# Side-chain recognition between a minibinder and an AraC effector-binding domain

The target, an AraC effector-binding domain-containing protein from Bacillales: MNKRINKVFQVVGKKNKGLYSNLASEVPINAQGFMSRIDEIKNHLGVEVSLFEPKKGEDHKEGHYYVGVLVKGKMDEVPAGMEYIEISGEFVSTRGSMTVVSDLYTSLQKWSKEHGYHPTQESYFIEMYHPVEEGEEVEIYIPINSCIDNVTSKESQLVT

The starting 63-residue minibinder: EEEEVEELEVDGDLELDGYRLKRLIIKTIKDEDGDTWIFLEAIFEDEDGNEKTPRPVVIWYRN

Predicted structure:
């Protein structure tokens, strides 16, 4: 079901940068590596998420992404190589079977235009993954206004 | 709106759980408003030909 919503995401994840052309292989490998360390994250909610930087045009070859997990509450300490990121914004959203993810995105975009919502390239778009009895569902969030992002990393916590 | 699907054989050394990267499926959708949606799917295979297909990755941009 397509909807518009204000939401705050609290995520601990690993930030990556890669060529957009390589993400289909890089993301699953990095996600698996991250998920093997999930027990290091005290407040995790067990909900896997990905955050993706929209490509800024044909000449924008590399982008950032996070592989991560939802957490309950801000975390001042994160495991090595991970970051806490909090994203607050206004989104268009839908949820459905992972097997039809392309239809979910194109339907959400069409619905958004019909309702006067305009996705922005200025913020991450977000996927949340839900195991279900017969496979996996994806919950998609595409920002329609610039989000407010707050990032805490191990490096930013260092004194001297 | 226009849809194209492309399938590429790749010679990759990348592995996922002992499955090697063998193919990419690239689905591109371009709409009249200048948005491009690319859905990338990697297919990994073990030595017996069993496939593992992780979640597709979505790339979105506006020209």

The site spans target helices bearing Tyr20 to Gln32 and Val101 to Lys113, strand residues including Glu48, Phe125 and Glu136, and loops around Lys55 and Gln121. The binder meets it with strands and their connecting loops.

All structures and binding changes here are computed predictions, not measurements. Each variant is made from the current lead, initially the starting design, and compared with it.

## 1. Binder positions 27 and 56

Changing lysine 27 to glycine and proline 56 to methionine is predicted to be very harmful. In the lead, strand residue Lys27 hydrogen-bonds to target Ser102, and loop residue Pro56 rests on target Val101. Both mutations could loosen the backbone, but the variant has no reliable modelled placement, and their effects cannot be separated.

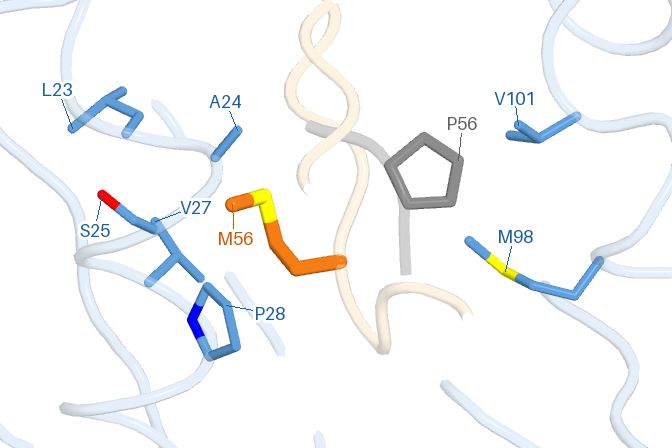
Proline 56 to methionine near target Met98 and Val101, with the variant laid onto the earlier design's pose (old side chain gray, new orange, target residues blue). In every panel, a dashed line is a polar contact in that particular model; the text goes by what most predictions agree on, which may be fewer bonds.

## 2. Binder position 55

The prediction for arginine 55 to methionine is harmful. This loop arginine forms salt bridges with target Glu48 and Glu136 while lying against Met98 and Tyr129. Methionine keeps the packing and adds target Val101 and Val138, but the extra nonpolar contact apparently cannot replace the lost polar bonds.

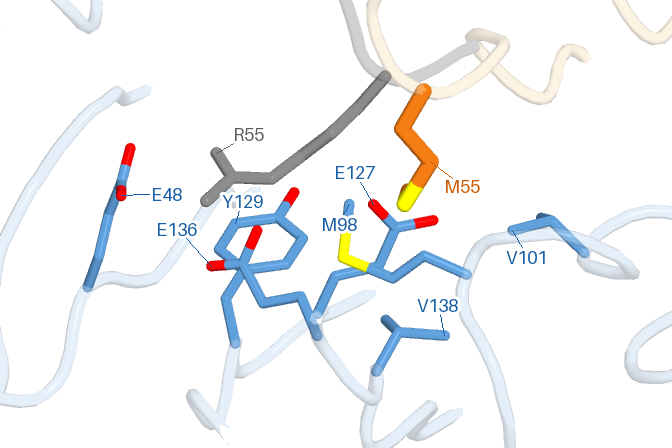
Arginine 55 to methionine, with target Glu48, Met98, Tyr129 and Glu136.

## 3. Binder positions 55 and 62

Together, arginine 55 to lysine and arginine 62 to leucine are predicted to be harmful. Lysine retains the packing and the bridge to target Glu136, but loses Glu48. Leu62, on the binder's last strand, touches target Gln121 and gives up arginine's hydrogen bond to the backbone of target Pro119. Either loss could be responsible.

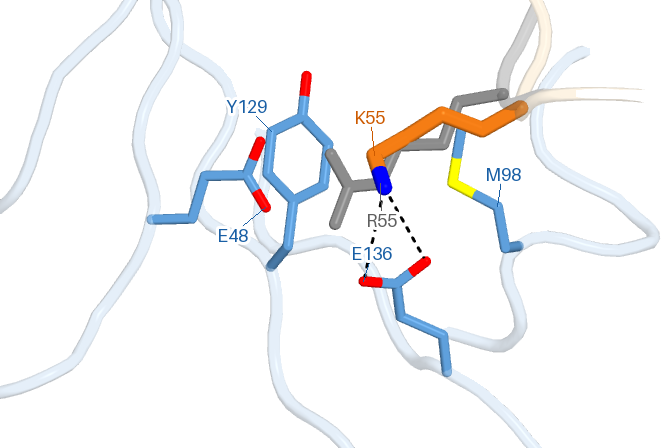
Arginine 55 to lysine, with target Glu48, Met98, Tyr129 and Glu136.

## 4. Binder position 31

Aspartate 31 to glutamate is predicted to be harmless, with no gain. Either acid forms a salt bridge from this strand to target Lys113, whose flexible side chain probably accommodates the extra methylene. The lead keeps aspartate.

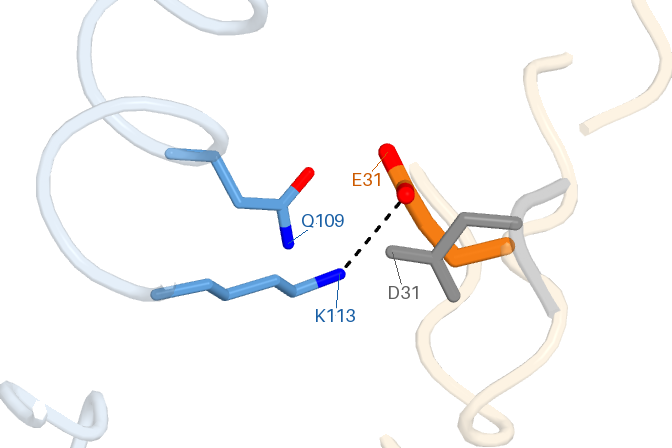
Aspartate 31 to glutamate, with target Gln109 and Lys113.

## 5. Binder positions 17 and 55

Pairing aspartate 17 to glutamate with arginine 55 to phenylalanine is predicted to be severely harmful. The model finds no dependable arrangement for the complex. Glutamate could in principle preserve Asp17's hydrogen bond to target Gln32, whereas phenylalanine offers no polar group to target Glu48 or Glu136. This variant alone cannot settle the cause.

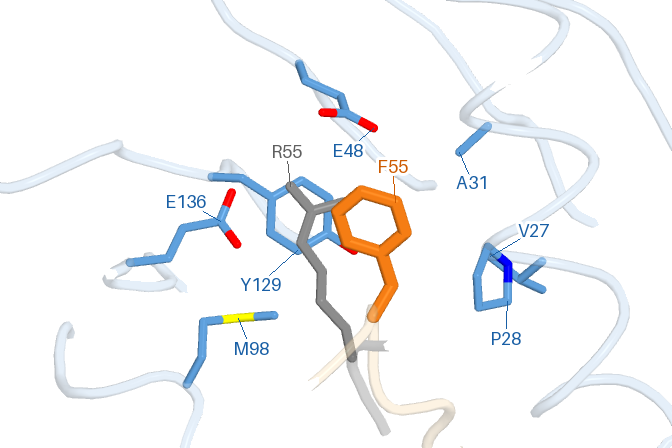
Arginine 55 to phenylalanine, with target Glu48, Met98, Tyr129 and Glu136.

## 6. Binder position 17

On its own, aspartate 17 to glutamate is predicted to be neutral. The longer loop side chain keeps the hydrogen bond to target Gln32 and also leans against it, while binder Leu14 leaves target Ile29. The lead is unchanged, and suspicion for variant 5 falls on binder Phe55, alone or in combination.

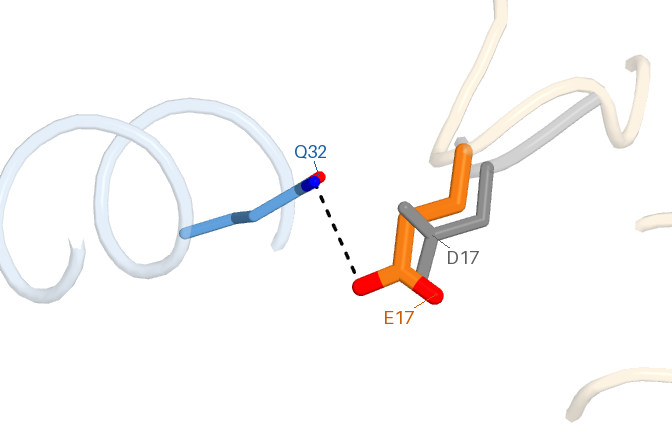
Aspartate 17 to glutamate beside target Gln32.

## 7. Binder positions 55 and 57

The combination of arginine 55 to lysine and valine 57 to glycine is expected to be very harmful. In the lead, Val57 nestles among target Leu23, Ala24, Val27 and Phe52. Glycine would vacate that hydrophobic patch and favors a strand less. This may explain why no convincing complex emerges, although the lysine could contribute.

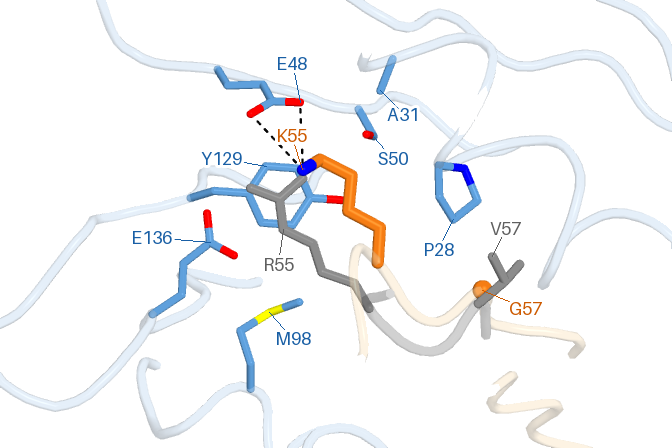
Arginine 55 to lysine and valine 57 to glycine, with target Pro28, Glu48, Met98 and Glu136.

## 8. Binder position 17

Replacing aspartate 17 with phenylalanine is predicted to be harmful. The ring settles on target Ile29, the hydrogen bond to target Gln32 disappears, and binder Leu21 loses target Ser25. Since glutamate is tolerated, this position seems to value a hydrogen-bond acceptor over hydrophobic bulk.

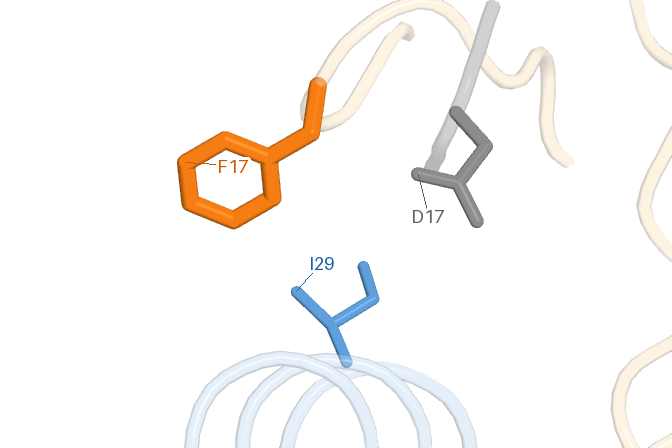
Aspartate 17 to phenylalanine near target Ile29, with the old binder laid onto the new pose.

## 9. Binder position 59

A single mutation, isoleucine 59 to glycine, is predicted to be severely harmful. Ile59 lies against target Tyr20 and Lys55, and without it the binder's placement becomes uncertain. Glycine probably costs both this packing and the stiffness that a beta-branched residue lends the last strand.

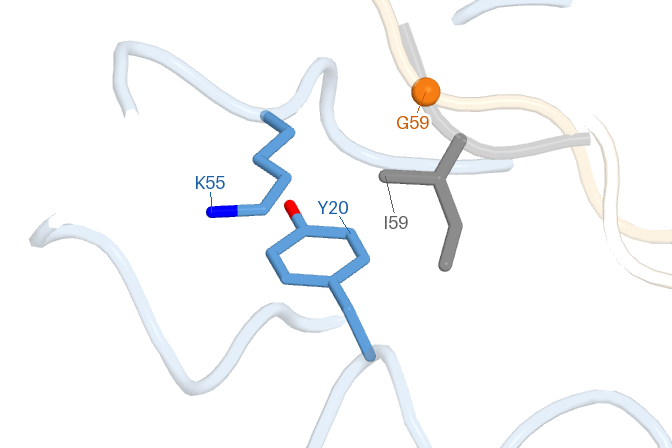
Isoleucine 59 to glycine, with target Tyr20 and Lys55.

## 10. Binder position 55

Arginine 55 to tyrosine comes out harmless in the prediction, and the lead stays as it is. Tyrosine abandons arginine's salt bridges and packing partners, instead lying against target Val27, Pro28 and Ala31 and hydrogen-bonding to Glu48. Set beside phenylalanine, which lacks the hydroxyl, it suggests that a polar link to target Glu48 matters more than positive charge itself.

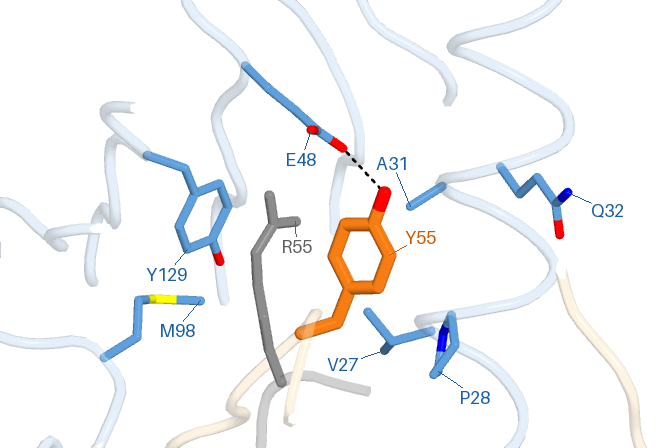
Arginine 55 to tyrosine, with target Val27, Pro28, Ala31 and Glu48.

## 11. Binder position 15

Predicted binding is essentially unchanged by glutamate 15 to alanine, a harmless mutation that is not kept. The loop glutamate only grazes target Ile29, whereas alanine sits against it. That gain may be offset as binder Leu14, Leu16 and Leu21 lose target Ile29, Pro28 and Ser25, respectively.

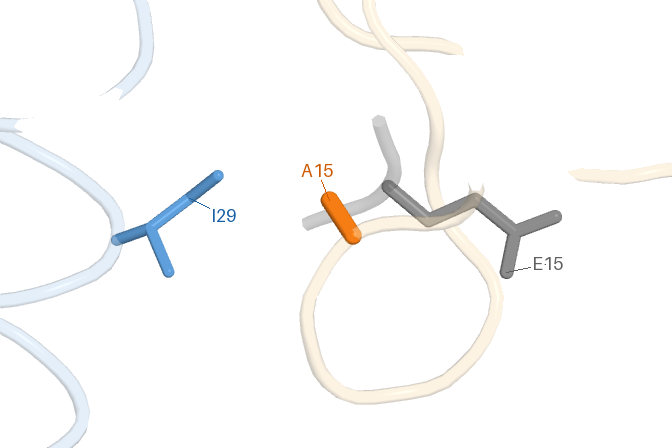
Glutamate 15 to alanine beside target Ile29.

## 12. Binder positions 16 and 59

Leucine 16 to glycine with isoleucine 59 to glutamate is predicted to be very harmful, leaving no trustworthy model of the complex. Glycine removes the loop side chain that covers target Pro28, Ile29 and Gln32. Glutamate might attract target Lys55, but is a poor substitute for isoleucine against target Tyr20. Either mutation could account for the result.

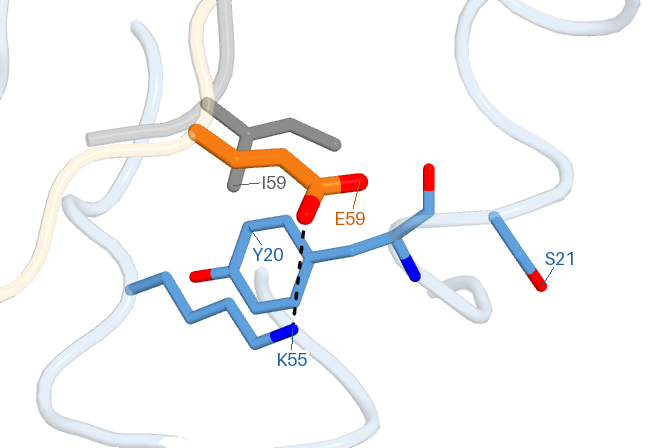
Isoleucine 59 to glutamate, with target Tyr20, Ser21 and Lys55.

## 13. Binder position 55

For arginine 55 to leucine, the predicted effect is strongly harmful. Of arginine's partners, only target Tyr129 remains, and binder Ile29 also loses target Thr106. Like methionine, leucine cannot hydrogen-bond to target Glu48, and its shorter, branched shape may explain why it preserves less packing and fares worse.

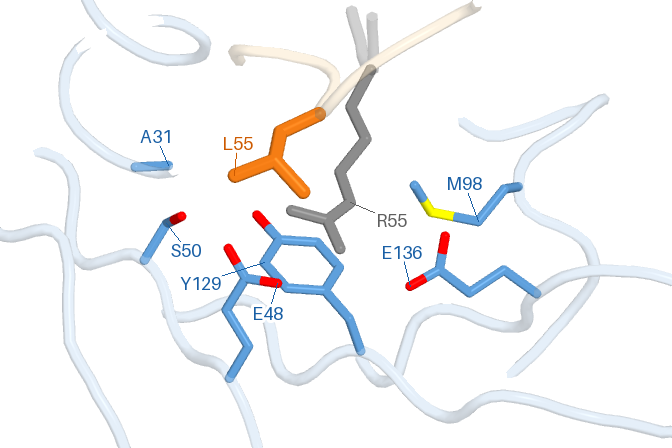
Arginine 55 to leucine, with target Glu48, Met98, Tyr129 and Glu136.

## 14. Binder positions 42 and 62

Alanine 42 to valine plus arginine 62 to glutamine is predicted to be harmful. Val42 keeps target Ala24 but loses Ser25, as do binder Leu21 and Phe44, so the larger residue may push the sheet off this helix. Gln62 merely brushes target Gln121 and lacks the bond to target Pro119. The two effects are not separated.

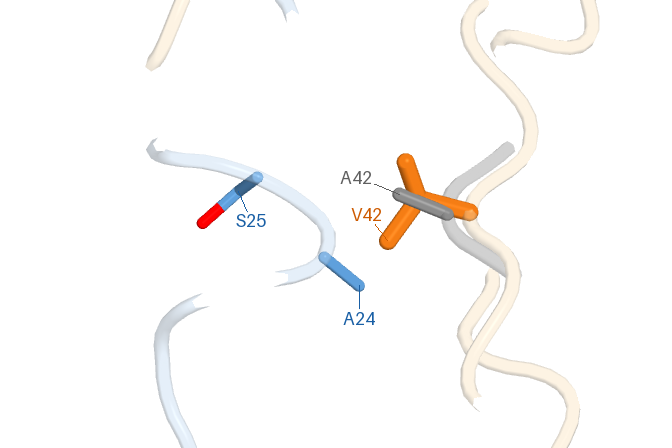
Alanine 42 to valine, with target Ala24 and Ser25.

## 15. Binder positions 12 and 15

Glycine 12 to serine together with glutamate 15 to threonine is predicted to be helpful, and this variant becomes the current lead. The contacts do not explain the gain: position 12 has no lasting target partner before or after, and Thr15 only skims target Ile29, as glutamate does. A better-organized binder loop is possible, but neither mutation can be credited alone.

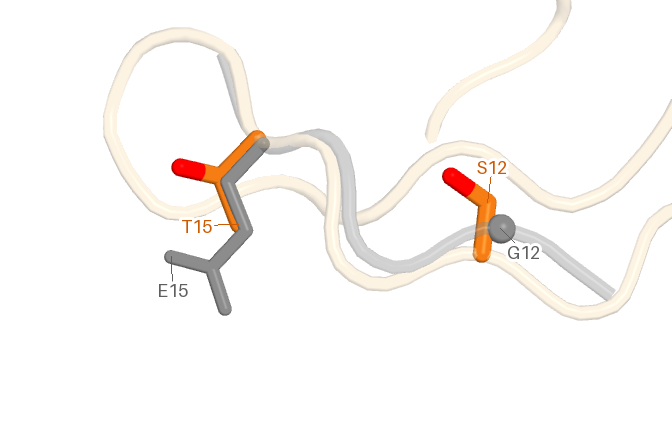
Glycine 12 to serine and glutamate 15 to threonine, with no target residue close enough to draw.

## 16. Binder positions 44 and 56

In the new lead, phenylalanine 44 to isoleucine with proline 56 to methionine is predicted to be very harmful. Strand position 44 moves from target Ser25 to Pro28 and Ile29, while Met56 keeps proline's contact with target Val101. Binder Leu16 loses target Pro28 and Gln32, and binder Asp17 loses its hydrogen bond, suggesting a displaced loop. Met56 also appears in variant 1, but is never tested alone.

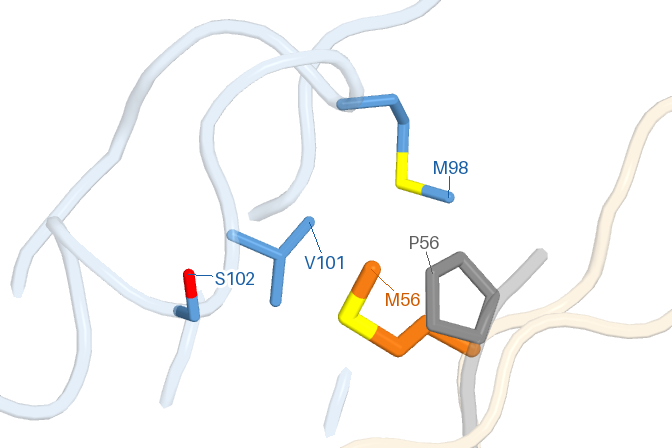
Proline 56 to methionine, with target Met98, Val101 and Ser102.

## 17. Binder positions 57 and 58

The model predicts valine 57 to aspartate with valine 58 to tyrosine to be severely harmful, and cannot place the binder with confidence. Aspartate would bury a charge where Val57 meets target Leu23, Ala24 and Val27. Tyrosine may crowd the space Val58 fills against target Tyr105 and Phe125. Either could disrupt the strand's fit.

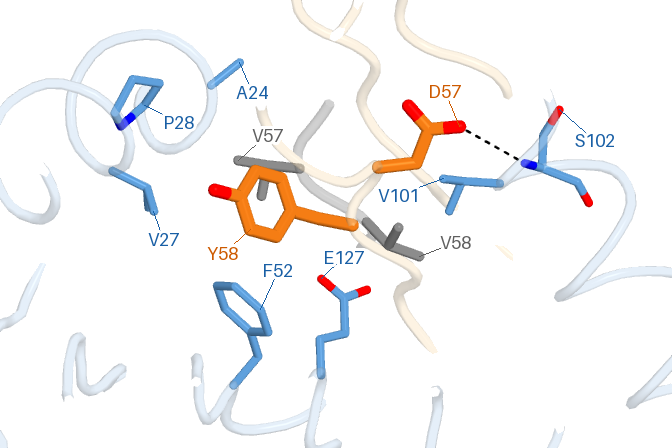
Valine 57 to aspartate and valine 58 to tyrosine, with target Ala24, Val27, Phe52 and Val101.

## 18. Binder positions 54 and 58

Proline 54 to isoleucine and valine 58 to isoleucine are jointly predicted to be harmless, and are not carried forward. Ile54 takes over proline's contact with target Pro28. Ile58 keeps target Tyr105 and Phe125 and also reaches Phe52. Both preserve nonpolar character, while gains and losses elsewhere appear to balance.

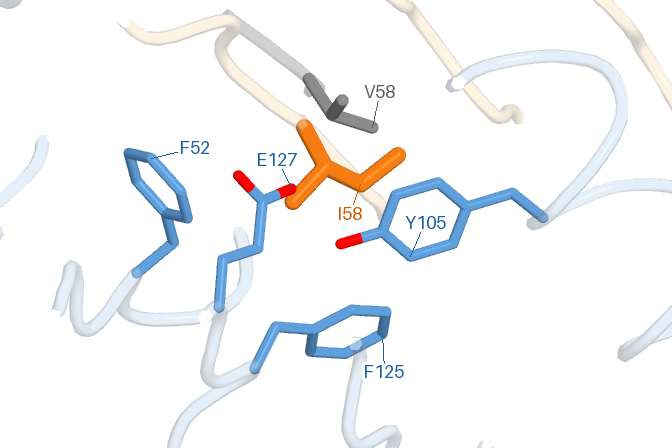
Valine 58 to isoleucine, with target Phe52, Tyr105 and Phe125.

## 19. Binder position 61

Tyrosine 61 to aspartate is predicted to be helpful and is kept. Tyrosine simply lies against target Lys55 and Gly57, whereas aspartate forms a salt bridge with Lys55 and accepts a hydrogen bond from the Gly57 backbone. Binder Arg62 also gains a backbone-to-backbone bond with target Lys55, and binder Trp60 a backbone hydrogen bond to target Gln121. The small acid seems to complement this loop and help seat the strand's end.

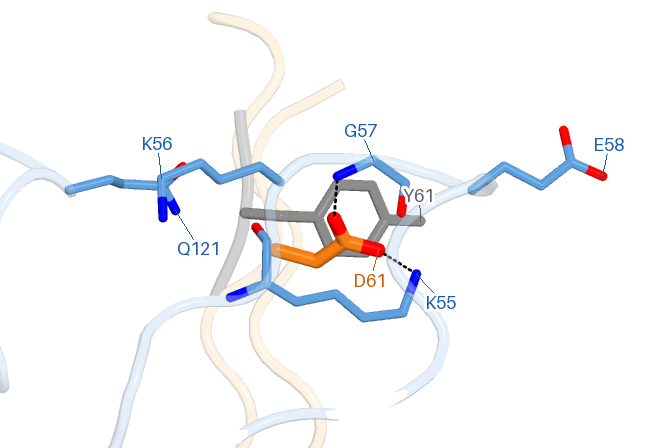
Tyrosine 61 to aspartate, with target Lys55, Gly57 and Gln121.

## The final design and the target's preferences

The best design carries glycine 12 to serine, glutamate 15 to threonine and tyrosine 61 to aspartate. It has a confidently modelled interface and better predicted binding than the start.

Final sequence: EEEEVEELEVDSDLTLDGYRLKRLIIKTIKDEDGDTWIFLEAIFEDEDGNEKTPRPVVIWDRN

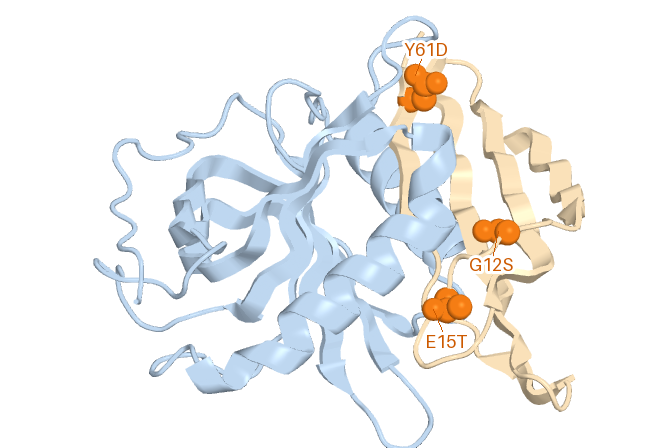
The whole final complex, with the target pale blue, the binder pale orange and side chains that differ from the start as orange spheres.

The predictions favor a binder whose last strand carries branched hydrophobic residues: Val57 against target Leu23 and Val27, valine or isoleucine at 58 against target Tyr105 and Phe125, and Ile59 against target Tyr20. Binder Trp37, Phe39 and Trp60 supply broad aromatic contact, although none is tested by mutation.

Around this core, the favored polar groups have specific partners. Binder position 55 does best with arginine or tyrosine bonding to target Glu48, position 17 with an acid facing target Gln32, and position 61 with aspartate at target Lys55. Binder Ser12 and Thr15 are favored as a pair, for reasons that remain unclear.

The clearest things to avoid, by these predictions, are glycine at binder position 59 and nonpolar replacements at 17 or 55. Evidence from paired mutations also cautions against glycine or an acid at 57, and against replacing binder Pro56 or Arg62.